The target is a bacterial integron gene cassette protein.

Target sequence: MGMFDEVRFSYRMPDGFKGGSFQTKSLDCLMDMYEVTPAGRLVRTHVFEETDRPLGDMNFSGELHMRGEFGGGDYTLEFVDGSLAAIRCKGIAGRLLFDPAHCINEQNDIMNA

Starting binder sequence: MSEEEIERMVDDYVKRKEESFKFSRDLRKKDLPGFDPKEAEENFKEYIEIIKEMLREHLRKNN

A model of the two together, with the target as the first chain:
Amino acid sequence: MGMFDEVRFSYRMPDGFKGGSFQTKSLDCLMDMYEVTPAGRLVRTHVFEETDRPLGDMNFSGELHMRGEFGGGDYTLEFVDGSLAAIRCKGIAGRLLFDPAHCINEQNDIMNA
Amino acid sequence: MSEEEIERMVDDYVKRKEESFKFSRDLRKKDLPGFDPKEAEENFKEYIEIIKEMLREHLRKNN
């Protein structure tokens, strides 16, 4: 039976959905948890089953199809040479370049002091 | 894998998903004035019961 994986991506998606948690079948489908970092890297942060699968940067290239958990839409993340390059949203024409300024980071909410 | 170990793994996963749900809900509540957190919580409770059964089946097949 095919399961899925979780991807955390703290990013304001092009359709206005504030991303946190997403579900994908584009990876190994082992119930693992991944994160897309502000540098655009896909990182495995947790393995569900006890195995020898290492944590860390996946150096992933290709398309990652994912759906927002608890709301949101359907998205495709395009990784080139291990880094997120662009995002596509169902219902929005074209590709939108990955822009770290759209990352949601509470540490960046500190006022200029 | 014993049934006790299976239930422990299921419980650990559920805690992870609860944290993911709460984070997502709180973000959307701040920025989406029409968002109904009560309805979202009810939908999550139904979702998580389905996931728990899928996890149990998966873990039993891998013993």
């Amino acid at each position: 039976m095919g399961m899925f994986d979780e991807v955390r991506f703290s990013y304001r998606m092009p359709d206005g959905f504030k991303g946190g948690s997403f579900q994908t079948k584009s990876l190994d489908c082992l119930m693992d948890m991944y994160e897309v970092t502000p540098a655009g890297r896909l990182v495995r942060t947790h393995v569900f089953e006890e195995t020898d699968r290492p944590l860390g940067d996946m150096n992933f290239s290709g398309e990652l199809h994912m759906r927002g958990e608890f709301g949101g839409g359907d998205y495709t993340l395009e990784f080139v040479d291990g880094s997120l390059a662009a995002i596509r949203c169902k219902g929005i024409a074209g590709r939108l370049l990955f822009d770290p300024a759209h990352c949601i980071n509470e540490q960046n909410d500190i006022m200029n002091a | 894998m014993s049934e006790e170990e299976i239930e422990r793994m299921v419980d650990d996963y559920v805690k992870r998903k609860e944290e993911s749900f709460k984070f997502s809900r709180d973000l959307r509540k701040k920025d989406l004035p029409g968002f109904d957190p009560k309805e979202a919580e009810e939908n999550f409770k139904e979702y998580i019961e389905i996931i728990k059964e899928m996890l149990r089946e998966h873990l039993r097949k891998n013993n």

Nothing here is measured: every structure, contact and outcome is a computed prediction.

The first variant, N62Q, lengthens a side chain at the end of the binder's second helix that hydrogen bonds to target E49. When the swap is modeled, the complex is essentially unaffected. Glutamine makes the same bond, so either amide appears to serve. The starting design remains the running best.

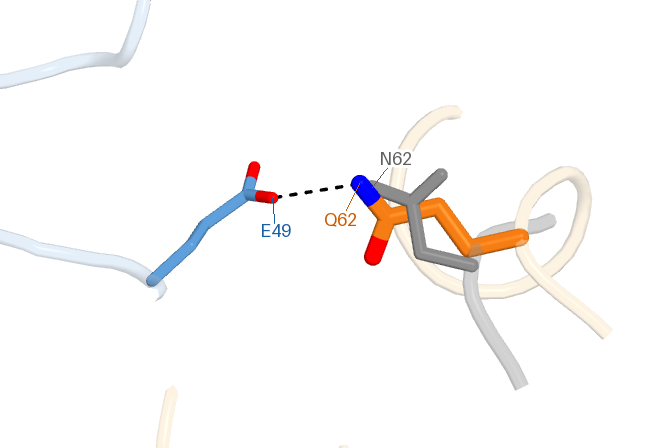
N62Q beside target E49, with the old side chain gray, the new one orange and the target blue. The close-ups each come from a single predicted structure, whose polar contacts are dashed; some don't hold up in repeat predictions, and the text doesn't count them.

E57A+H58F alters the same helix, where E57 has no lasting target contact and H58 hydrogen bonds to target E49. With both included, the binder is expected to underperform the running best. No reliable bound arrangement emerges. Phenylalanine cannot make histidine's hydrogen bond, a plausible cost, though the swaps are not tested separately.

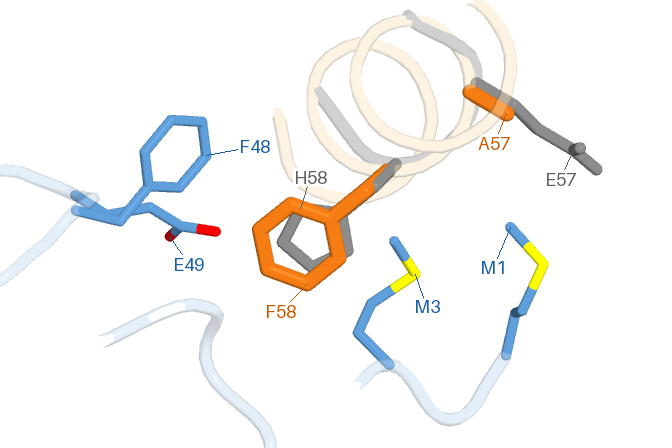
E57A+H58F laid onto the earlier pose, near target M1, M3, F48 and E49.

M9W+L27W changes the first helix, where M9 rests against target F48 and L27 grazes target K18, G19 and I104. The change seems to hurt predicted binding. The binder's placement becomes uncertain, perhaps because one or both tryptophans are too bulky.

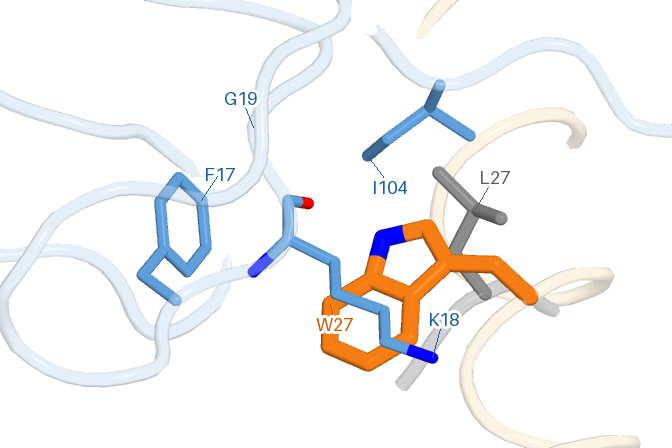
L27W near target F17, K18, G19 and I104.

R28F replaces a first-helix arginine that lies against target F17 and hydrogen bonds to the backbone of target E69 and F70. When it is modeled, the complex is destabilized. No dependable contacts can be read, but a rigid ring may fit poorly between these target loops while offering their backbone no hydrogen bond.

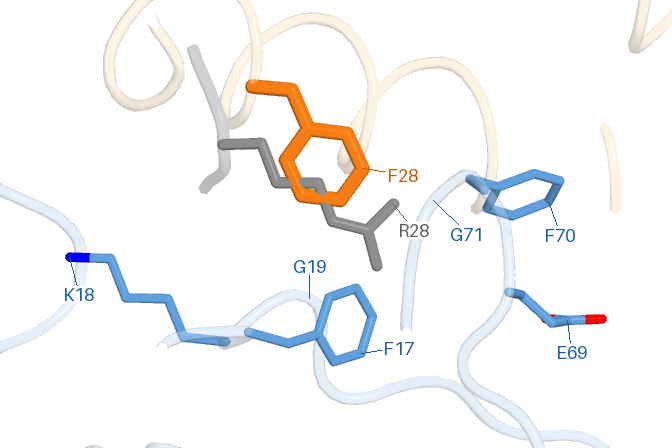
R28F among target F17, K18, G19, E69, F70 and G71.

R16Y+E57L changes the noncontacting E57 along with first-helix R16, which forms a salt bridge with target E6, bonds to the backbone of target M31 and touches target M33 and H46. As long as this pair is included, the binder is predicted to trail the running best. Its position is unresolved, and neither swap can be singled out.

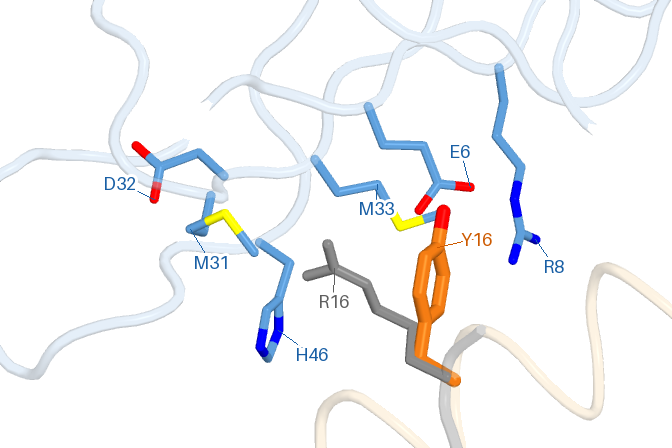
R16Y laid onto the earlier pose, near target E6, M31, M33 and H46.

L55F enlarges a second-helix leucine nestled against target M31 and F48. The change seems to hurt predicted binding badly. The binder finds no convincing seat. Since phenylalanine is also hydrophobic, the site probably depends on leucine's size and shape.

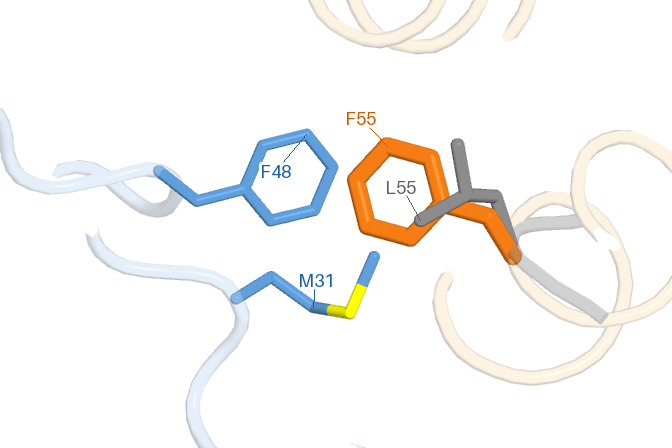
L55F laid onto the earlier pose, beside target M31 and F48.

S24M+L55K changes that leucine together with first-helix S24, which lightly brushes target G20, S21 and F70. When the pair is modeled, the complex is severely destabilized. Its geometry is uncertain. A charge against the nonpolar target M31 and F48 is a likely cost, although the larger residue at binder position 24 may contribute.

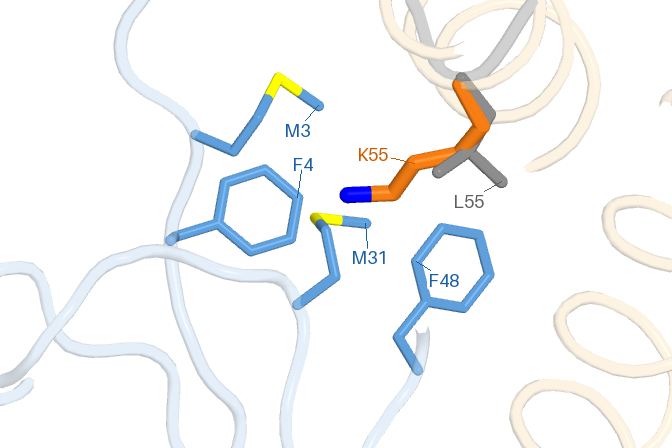
L55K laid onto the earlier pose, near target M3, F4, M31 and F48.

R16I+H58S replaces the binder's partners for target E6 and E49, respectively. With these swaps, the binder is expected to fall far behind the running best. No trustworthy arrangement results. Lost polar contacts could be responsible, but the pair does not reveal which position matters.

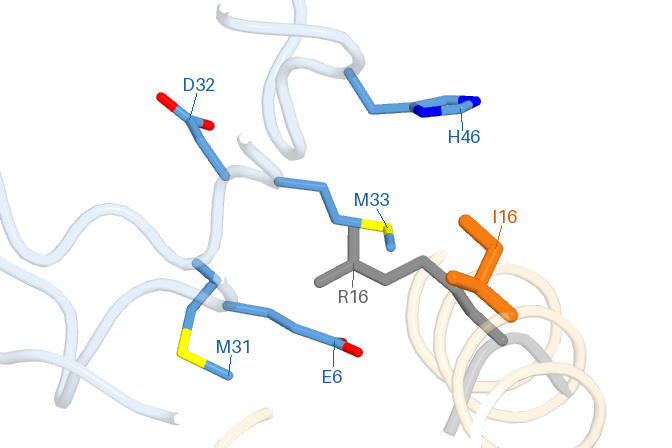
R16I near target E6, M31, M33 and H46.

R16K+H58S changes the same two residues, this time with a positive charge at binder position 16. The change seems to hurt predicted binding. Placement is again unclear. The milder setback hints that lysine suits this background better than isoleucine, perhaps by attracting target E6.

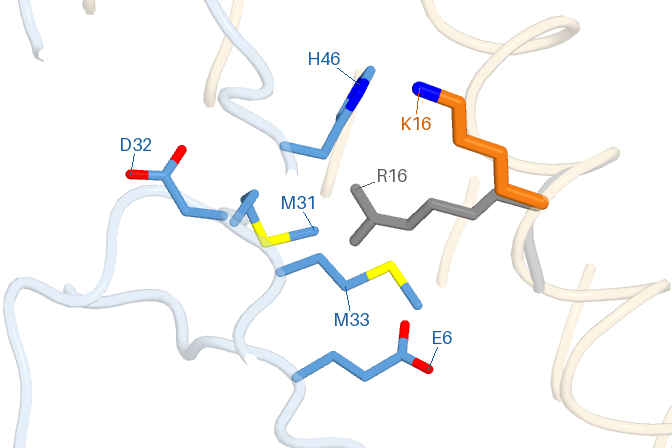
R16K laid onto the earlier pose, near target E6, M31, M33 and H46.

I50E puts an acid in place of a second-helix isoleucine that has no persistent target contact. When it is modeled, the complex is greatly stabilized, and the variant becomes the running best. Binder E50 now lies against target M1, while binder Y47 gains packing with target M1 and E69 and a hydrogen bond to target Q23. Glutamate may suit the target's amino terminus and help the nearby tyrosine settle.

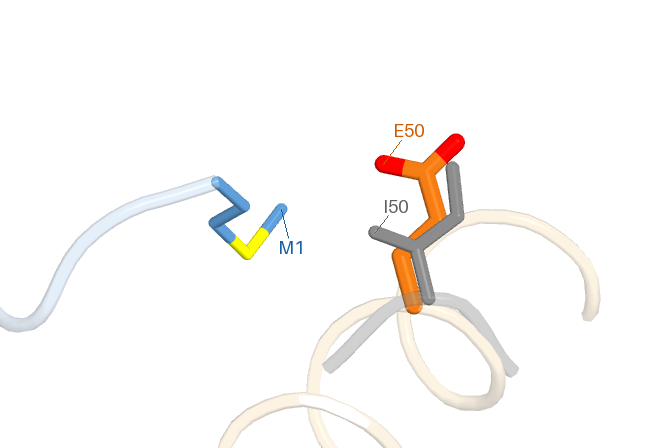
I50E beside target M1.

With I50E carried forward, L27K replaces a leucine that now leans on target I104. This binder is predicted to underperform the running best. The lysine only skims target K18 and G19, while binder R16 and F23 lose their packing with target M33 and G20, respectively. Trading a hydrophobic contact for a positive charge near another lysine is probably unfavorable.

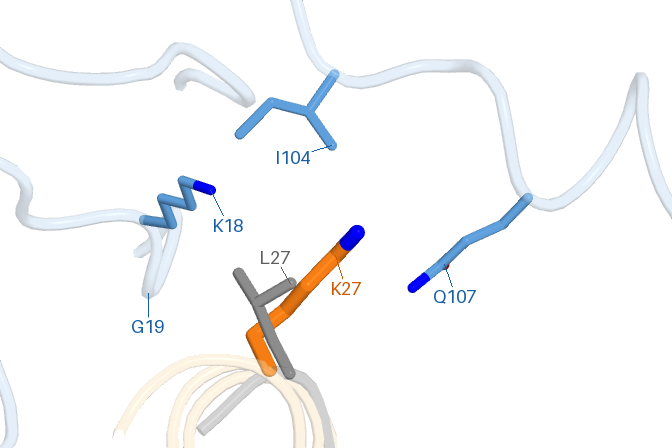
L27K near target K18, G19, I104 and Q107.

S24L enlarges a serine that just reaches target S21 and F70. The change seems to weaken predicted binding. Leucine presses against target G20, S21 and F70, but binder R16, F23 and Y47 lose packing with target M33, G20 and E69, respectively. Extra bulk here may prop the surfaces apart, gaining local contact at the expense of the wider fit.

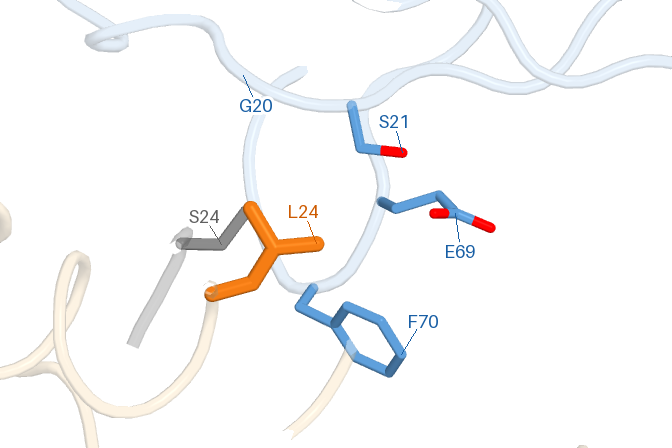
S24L near target G20, S21, E69 and F70.

D31E+L55R lengthens a first-helix acid salt-bridged to target K18 and replaces the leucine against target M31 and F48. When the pair is modeled, the complex is strongly destabilized. No clear binding geometry remains. Given the earlier swaps at binder position 55, arginine is the likelier cause, though D31E is not tested alone.

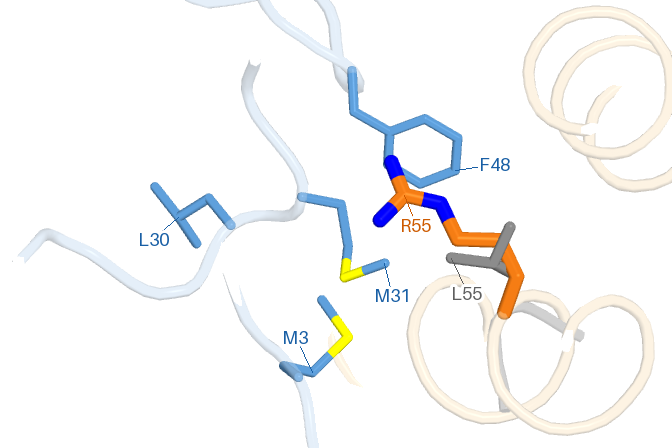
L55R laid onto the earlier pose, near target M3, L30, M31 and F48.

L55Y changes only that leucine, presenting a tyrosine to target M31 and F48. As long as it is included, the binder is expected to fall far short of the running best. Its contacts cannot be assigned reliably. As with phenylalanine, an aromatic ring appears to be a poor match for this space.

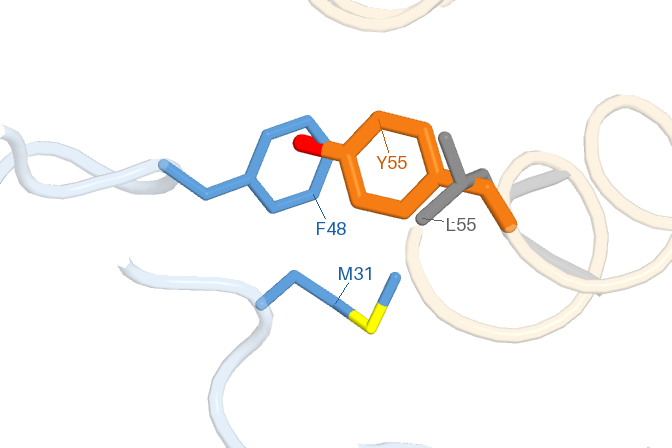
L55Y laid onto the earlier pose, beside target M31 and F48.

R28G+K29L alters neighbors late in the first helix. R28 currently touches target F17 and bonds to the backbone of target K18, while K29 has no steady partner. The change seems to help predicted binding greatly, and both swaps join I50E in the running best. Binder G28 forms a backbone-to-backbone hydrogen bond with target G19, and L29 settles against target F17, F70 and G71. Binder Y13 also reaches target M33, and binder L27 reaches target S10 and G19, although binder D31 and I51 lose packing with target K18 and F4, respectively. Glycine plausibly lets the backbones approach while leucine covers the aromatic patch, but neither swap can be credited alone.

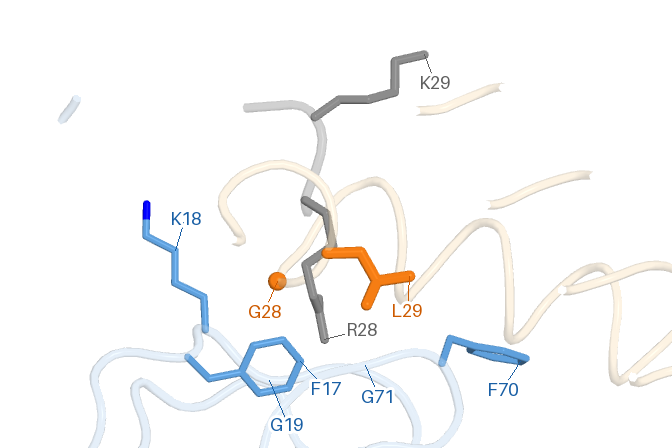
R28G+K29L, with the old binder laid onto the new pose, near target F17, K18, G19, F70 and G71.

R16I, now on its own, replaces an arginine that at this stage contacts target M33 and H46 and hydrogen bonds to the latter. When it is modeled, the complex is about as stable as before, and the swap is not kept. Isoleucine touches both residues, suggesting that packing suffices here. This casts suspicion on H58S in the earlier pairs, though their background is different.

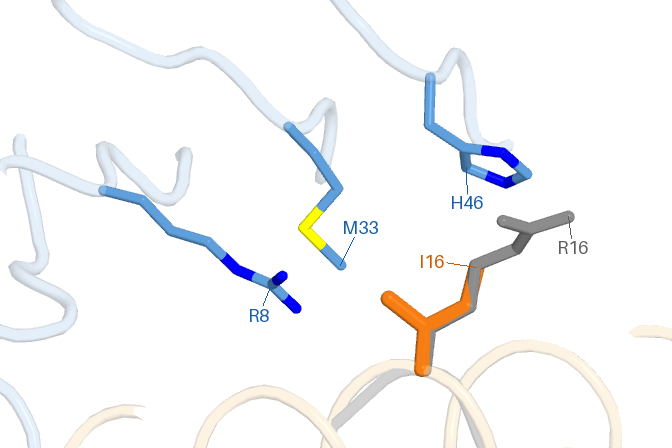
R16I near target R8, M33 and H46.

Y13S removes a first-helix ring lying across target M31, M33 and F48. With it included, the binder is predicted to track the running best closely, and Y13 stays. Serine scarcely reaches target F48. Binder K17 shifts its packing from target F70 to F4, binder I51 regains target F4, and binder K30 approaches the like-charged target K18. The added packing may offset the missing ring.

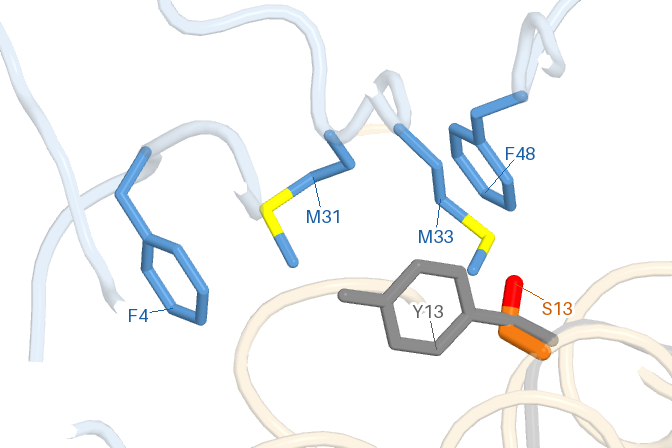
Y13S near target F4, M31, M33 and F48.

F23D+N62W replaces a first-helix phenylalanine resting on target R8 and G20, and an asparagine now only grazing target E49. The change seems to hurt predicted binding severely. D23 makes only glancing contact with target R8, as W62 does with target E49. Binder S20 and S24 gain hydrogen bonds, but packing is lost between binder Y13 and target M33, and between binder K17 and target E69 and F70. Losing the phenylalanine ring is the likelier cause, although tryptophan may share the cost.

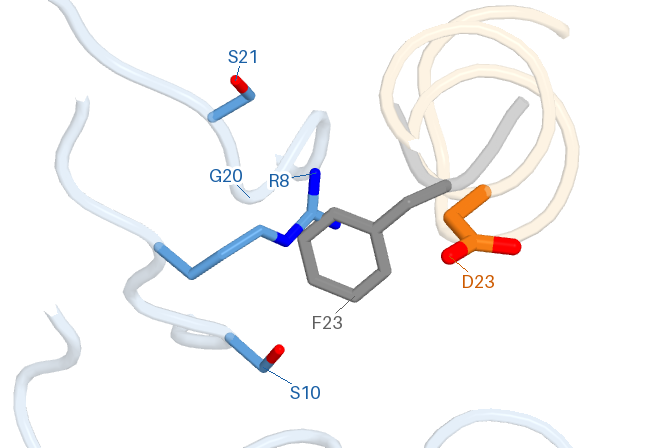
F23D near target R8, S10, G20 and S21.

The best design overall carries R28G+K29L+I50E and is predicted to bind far better than the start, with a confidently modeled interface.

Final binder sequence: MSEEEIERMVDDYVKRKEESFKFSRDLGLKDLPGFDPKEAEENFKEYIEEIKEMLREHLRKNN

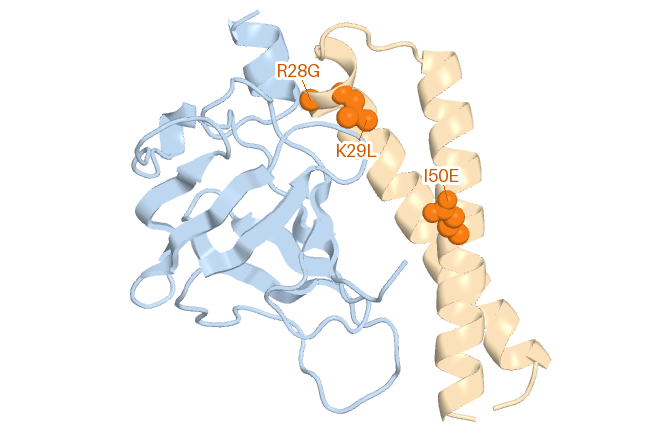
The whole final complex, with the target pale blue, the binder pale orange and the side chains that differ from the start as orange spheres.

The predictions favor a binder that covers two nonpolar regions with closely fitting side chains. Around target M31 and F48, leucine at binder position 55 is the clearest preference, accompanied by M9 and L59. Around target F17 and F70, they favor binder G28 and L29 together, alongside F21, F44 and Y47. Nearby, the binder fares best with a small S24, a hydrophobic L27 and probably an aromatic F23.

Among polar residues, the predictions favor glutamate at binder position 50, beside target M1, and probably H58 as a partner for target E49. Binder K17 and S20 also bond to target E6, though their importance is untested. Binder positions 13, 16 and 62 tolerate serine, isoleucine and glutamine, respectively, in the backgrounds where each is tried alone. The swaps to avoid are aromatic rings at 28 and 55, added bulk at 24, lysine at 27 and, on evidence from paired swaps only, positive charge at 55 and an acid at 23.